The target is a nucleotidyltransferase family protein from Acidobacteriota, and its binder here is a 67-residue minibinder.

Target sequence: MSSLLAEFVNFTETLNRETIDYAICGGWAMAIHGLPRATVDIDLLILTEDLNEVWNIAQNLGYDVEGLPLHFHNGAIEIRRISKIDKESKRLFTLDFLLVTEPLEEVWKNRELIEWEDGKTWTVSREGLIRLKTISGREQDLLDIKKLREVENES

Starting binder sequence: NKTPEELEDIMELALYLHRRIFYADPFADSEEEEKKEPGKPDSPLTPEDRAHMYRQLLKIVAVLAAN

Predicted complex (target, then binder):
């Protein structure tokens, strides 16, 4: 039986091995920046020119249920989604690839490397995460922005 | 070799997973958030989009039924 943590590690290590640039965002990035939650998906920024290669990597790892290409906020956010269903647990694992469009270039440029003894993970910065949530602007995102700034301003 | 009850359970789960794939907000960080604020993309679904969604549903059913 696979777990979301196992899927996260396997996918990010595969991208590292294939020398694909990425930045974790969404719930995993929230946890990295001190605000963990019960995360259900794996969200990553990727370059648009890398989409075909990343898609093939995901398919080789068993992700074969394809979402629709998604556009939000007048094209500021473009997402490609692909999922895997674990036959044993019937759990759904979803990869959401957020394409680096012009409004996201600063978030991309400021991505941060988190290193541990035997590996590495690229993630959006705290300000990058705030910027992404500002663009999407949903009620929960606005609450998250408030929490992210509170952690930053612990004085 | 599936009973009618087993086939209905498979379809129910398939429809649930299909809904998560096509309607859950991609910016929701948790399943609770997904249920609370469904995603609404910029453009309405085209007939081609609906055909794609249906093919993915059949794929989901096949995966669940292959057990």

The site on the target spans strands bearing the nonpolar V65, F72, I79, I85 and L92, and a more polar region around R37, K133 and R138. None of these binders has been made or tested; all structures and binding effects are computed. Each design in this ranked series is built on, and compared with, the best so far, called the current lead.

## Design 1: K40E

Would you expect K40E to help this binder engage the target?

Result: No, predicted engagement seems unaffected. Lysine and glutamate both merely graze target F72 from this loop position, which may explain why reversing the charge matters little. Binder E33 loses both a salt bridge to target R37 and an unfavorable approach to target D144. The starting binder remains the current lead.

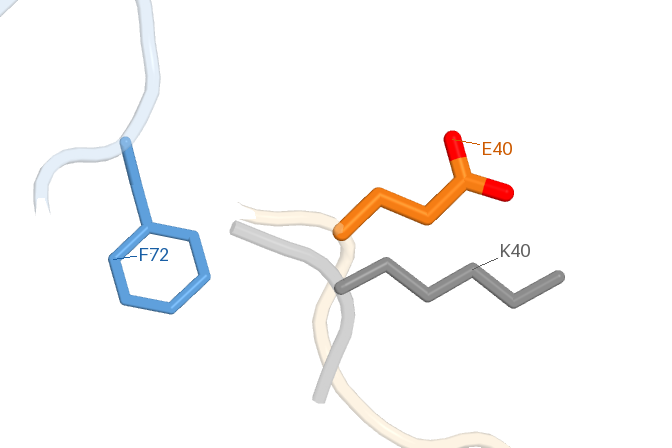
K40E beside target F72, with the old side chain in gray, the new one in orange and the target in blue. Dashes in these pictures mark polar contacts in a single prediction; a bond that most other predictions lack is treated as absent in the text.

## Design 2: D29Q

Would D29Q help or hurt the modelled interaction?

Result: Neither, really. This loop aspartate forms salt bridges with target R37 and K133 but lies near the target's negative D144. Glutamate gives up both attraction and repulsion, and hydrogen-bonds to target R37 and the V40 backbone. Gains and losses may cancel, and the mutation is dropped.

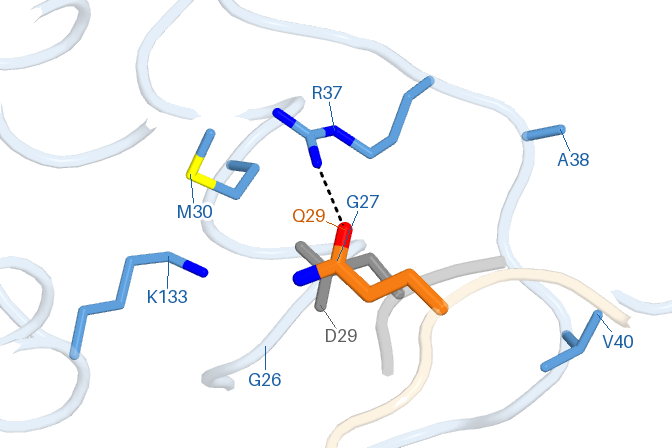
D29Q among target G27, R37, V40 and K133.

## Design 3: I21V

Is the I21V variant expected to keep, gain or lose binding?

Result: Likely to gain binding. In helix 1, the smaller valine still rests against target V65 and L92 and keeps its backbone hydrogen bond to target R81, but no longer reaches target S83. These contacts do not explain the gain. This design becomes the current lead.

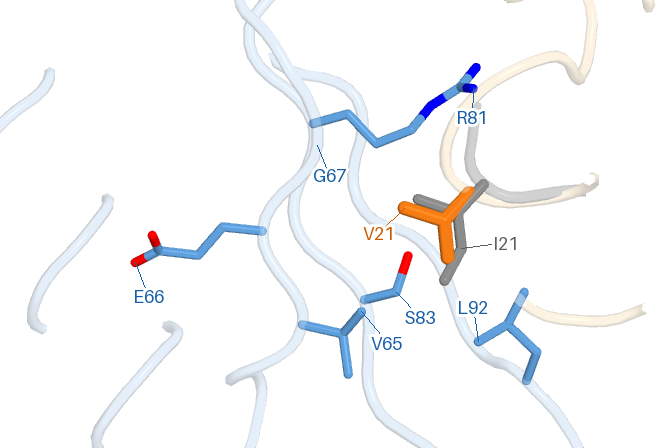
I21V with target V65, R81, S83 and L92.

## Design 4: L64D

Up, down or flat: predicted binding after L64D?

Result: Sharply down. The helix 3 leucine lies against target K90; with aspartate, the binder cannot be placed reliably. A negative charge might seem a good match for lysine, but leucine probably uses the lysine's hydrocarbon stem, which short, polar aspartate would cover poorly. Leucine stays.

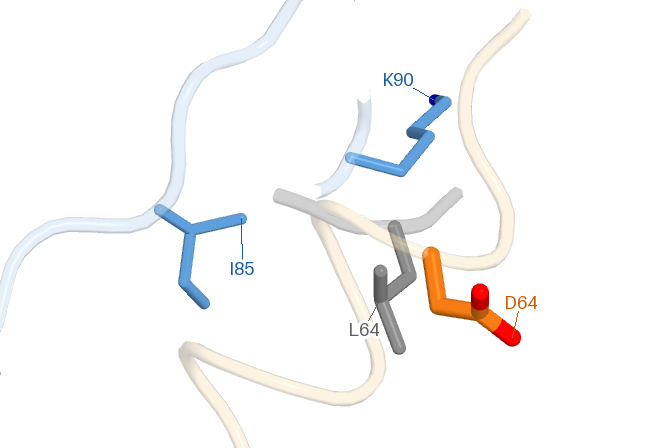
L64D near target I85 and K90.

## Design 5: P26R

If P26R is introduced, what happens to binding?

Result: Predicted binding decreases greatly. The loop proline nestles against target F72 and I79. Arginine keeps the latter contact and adds a backbone hydrogen bond to target R138, but leaves the aromatic ring. Binder A24 and D29 also lose hydrogen bonds to target R81 and G27, respectively, suggesting that rigid proline shapes this stretch. Proline is retained.

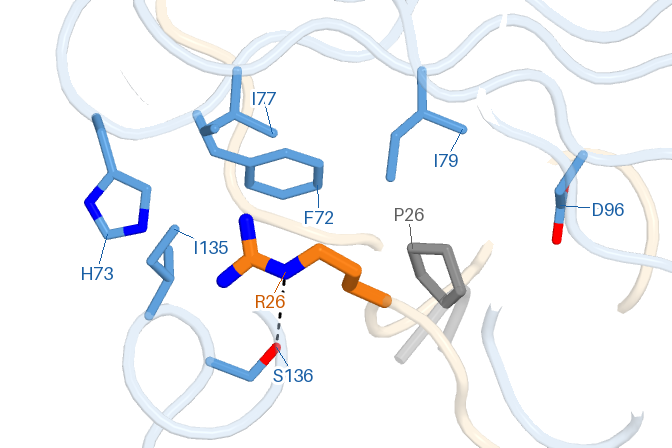
P26R with target F72, I77 and I79.

## Design 6: K40R

Would you expect K40R to help the binder engage the target?

Result: No, computed engagement is about the same. Arginine preserves the positive charge and, like lysine, only brushes target F72. Together with K40E, this suggests that the side chain contributes little. The current lead stands.

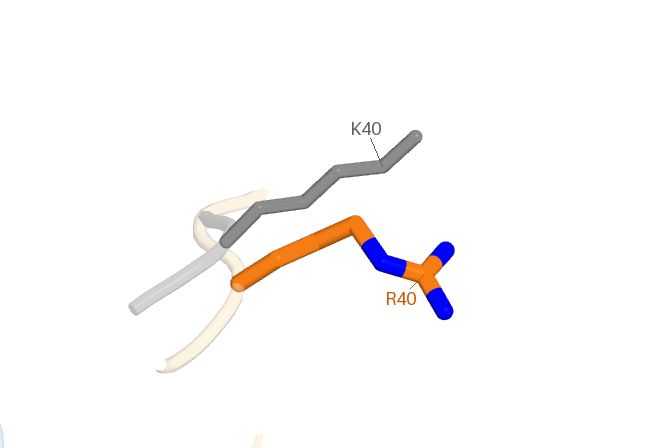
K40R, with no target residue near enough to be drawn.

## Design 7: L17Y

Would L17Y help or hurt the interaction with the target?

Result: It is predicted to help. In the current lead, this helix 1 leucine contacts target I85. Tyrosine extends to target R91 and L92 as well and hydrogen-bonds to the backbone of target K90. Binder V63 and A66 also gain backbone hydrogen bonds to that lysine. A broad ring with a polar tip seems to suit this patch, and L17Y is carried forward.

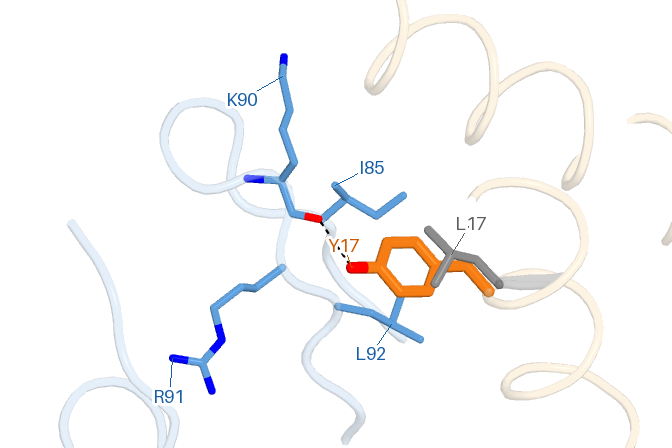
L17Y with target I85, K90, R91 and L92.

## Design 8: E34I and D49M

Is a variant with E34I and D49M expected to keep, gain or lose binding?

Result: Likely to keep it. In helix 2, isoleucine removes a negative charge near target D41 but only skims target V40. In helix 3, methionine leans on target L68 as aspartate does. Elsewhere, binder F27 shifts from target F72 to H73, and binder D42 also leaves target F72, perhaps offsetting any relief of repulsion. Neither mutation is kept.

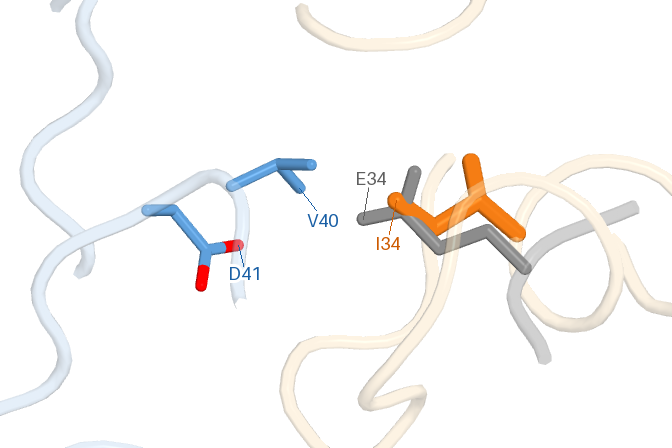
E34I beside target V40 and D41.

## Design 9: F27P

Up, down or flat: modelled binding after F27P?

Result: Far down. This loop phenylalanine contacts target F72, I77, I79, S136 and R138, and its backbone hydrogen-bonds to that arginine. The proline variant has no dependable bound arrangement. Proline probably cannot fill the space of the aromatic ring and may distort the backbone. Phenylalanine stays.

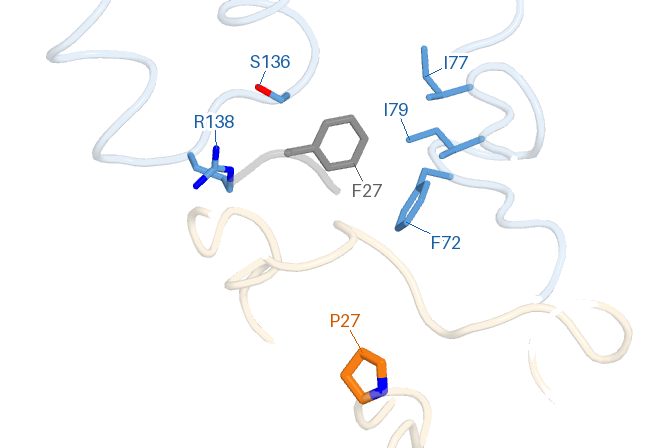
F27P laid onto the earlier design's pose, with target F72, I77, I79, S136 and R138.

## Design 10: S30T and E34L

If S30T and E34L are introduced together, what happens to binding?

Result: Predicted binding increases. The loop serine hardly reaches target A38 and V40, whereas threonine, with its extra methyl group, settles against target R37 and A38. Leucine removes the negative charge near target D41 while making little contact itself. Binder D29 gains a backbone hydrogen bond to target V40, though it also nears the target's negative D43. Neither mutation can be credited alone, and both join the current lead.

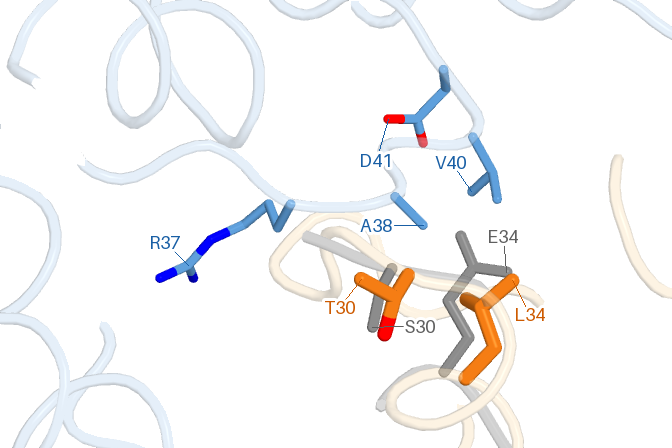
S30T and E34L with target R37, A38, V40 and D41.

## Design 11: G39P

Would you expect G39P to help the binder engage the target?

Result: Yes, it is predicted to help. This loop glycine has no consistent target contact, while proline sits against target F72. Binder P41 also gains contact with that ring, and binder D42 gains a hydrogen bond to the backbone of target H73. Proline plausibly adds nonpolar surface while steadying the loop. G39P is carried forward.

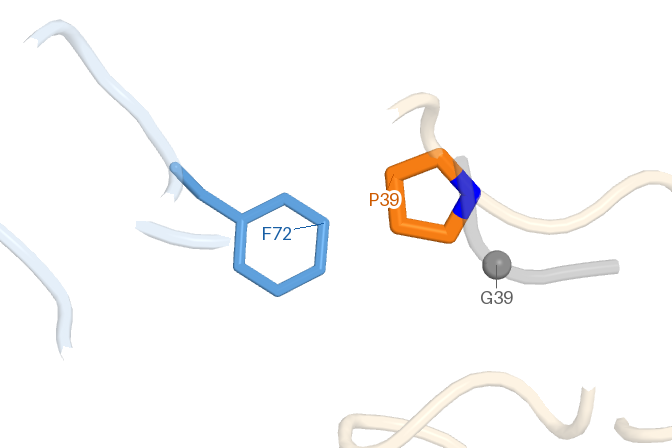
G39P beside target F72, with the old binder laid onto the new pose.

## Design 12: E33D

Would E33D help or hurt the computed interaction?

Result: Neither, really. The helix 2 glutamate forms a salt bridge with target R138 and rests on target Q140; the shorter aspartate scarcely reaches either. Binder L34 gains contact with target V40, which may compensate, or the bridge may simply be worth little. Glutamate is retained.

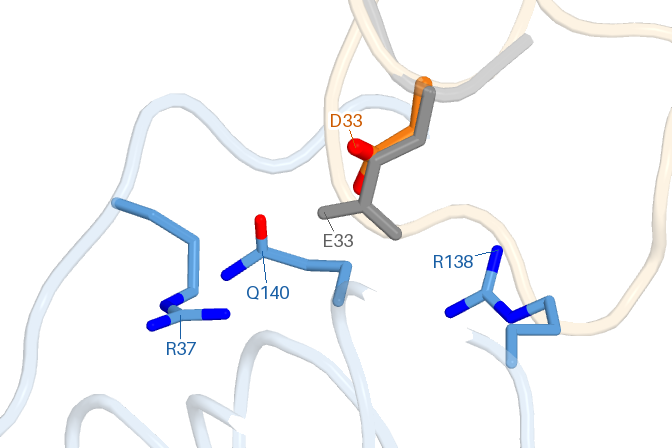
E33D near target R37, R138 and Q140.

## Design 13: F27H and D29H

Is a variant with F27H and D29H expected to keep, gain or lose binding?

Result: Likely to lose binding. In the binder's loop, H27 keeps only the contact with target S136, giving up the nonpolar F72, I77 and I79 patch. Binder H29 hydrogen-bonds to target K133 but lacks aspartate's salt bridges. Since D29Q tolerates losing those bridges, F27H is the likelier cause, though this design does not isolate it. Both mutations are dropped.

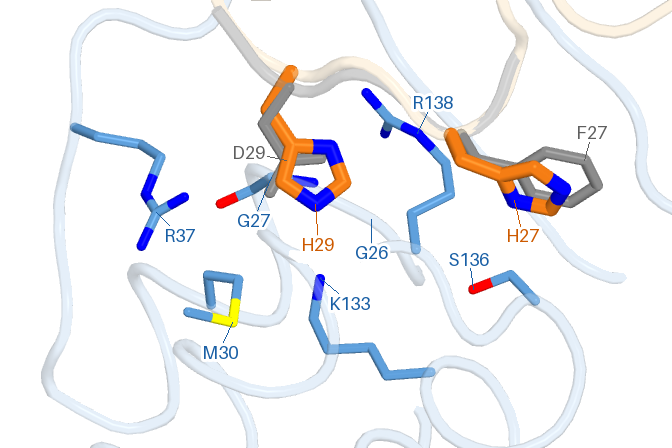
F27H and D29H with target G27, R37, K133, S136 and R138.

## Design 14: V21I

Up, down or flat: predicted binding after V21I?

Result: Flat. Restoring isoleucine in helix 1 adds contacts with target S83 and L92 while preserving those with target V65 and R81. Valine's advantage in design 3 does not recur, so it may depend on the surrounding sequence; the contacts leave this unexplained. The current lead keeps valine.

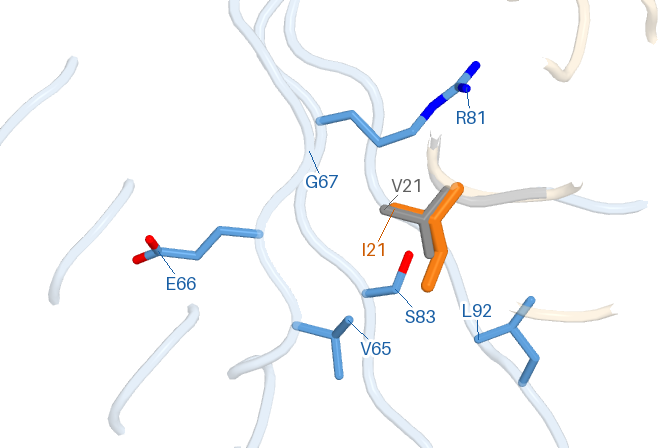
V21I with target V65, R81, S83 and L92.

## Design 15: A66Q

If A66Q is introduced, what happens to binding?

Result: Predicted binding stays put. This residue near the binder's C-terminus hydrogen-bonds to target K90 through its backbone, which glutamine does too. The longer side chain adds no contact, and alanine stays.

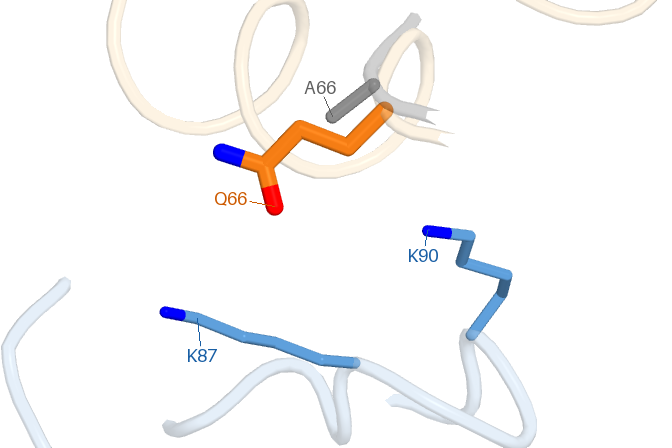
A66Q near target K87 and K90.

## Design 16: K36E and H52F

Would you expect K36E with H52F to help the binder engage the target?

Result: No, modelled engagement seems unaffected. The loop lysine only grazes target E139, and glutamate makes no lasting contact. In helix 3, phenylalanine keeps histidine's contact with target L68 and replaces a hydrogen bond to the backbone of target E66 with packing against that residue, possibly an even trade. Neither mutation is kept.

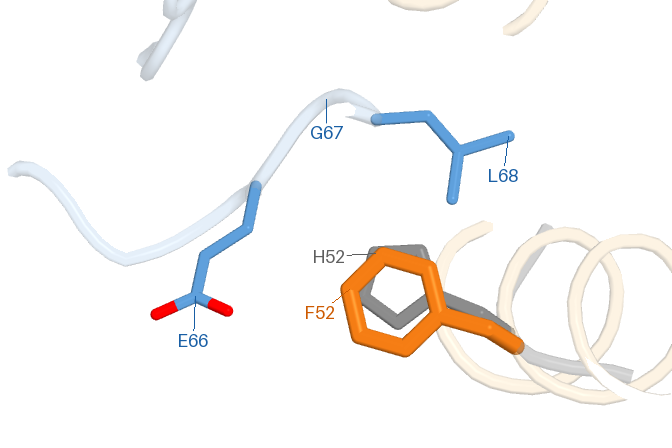
H52F with target E66, G67 and L68.

## What this target wants

The best overall is design 11, carrying L17Y, I21V, S30T, E34L and G39P. Its predicted binding is far better than the starting binder's, and its interface is modelled with confidence.

Final binder sequence: NKTPEELEDIMELALYYHRRVFYADPFADTEEELKKEPPKPDSPLTPEDRAHMYRQLLKIVAVLAAN

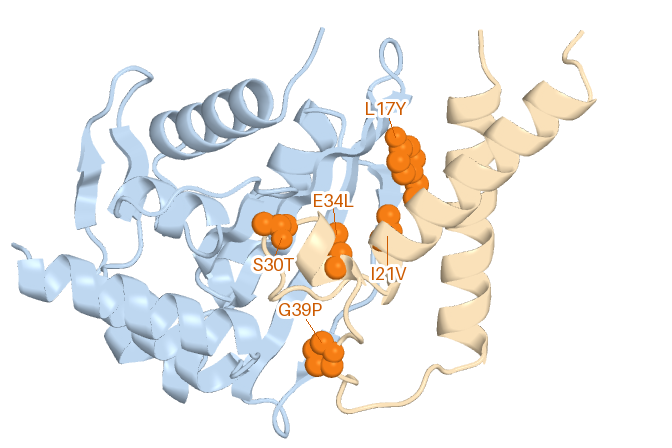
The final complex, with the target pale blue, the binder pale orange and side chains that differ from the start as orange spheres.

The predictions favor nonpolar rings around target F72 and I79, supplied by binder P26, F27, P39 and P41. Around target I85 and K90, they favor tyrosine at binder position 17, offering both packing and a hydrogen bond, and leucine at 64. Binder position 21 accepts valine or isoleucine against target V65 in the final sequence.

Facing the target's polar region, threonine at binder position 30 and leucine at 34 are favored as a pair. Individual salt bridges seem less important, since binder position 29 tolerates glutamine and 33 tolerates aspartate. The mutations tried at binder positions 40 and 66 make little predicted difference.

The changes to avoid, by these predictions, are those that disturb the nonpolar anchors: arginine at binder position 26, aspartate at 64, proline at 27, or histidines at 27 and 29 together.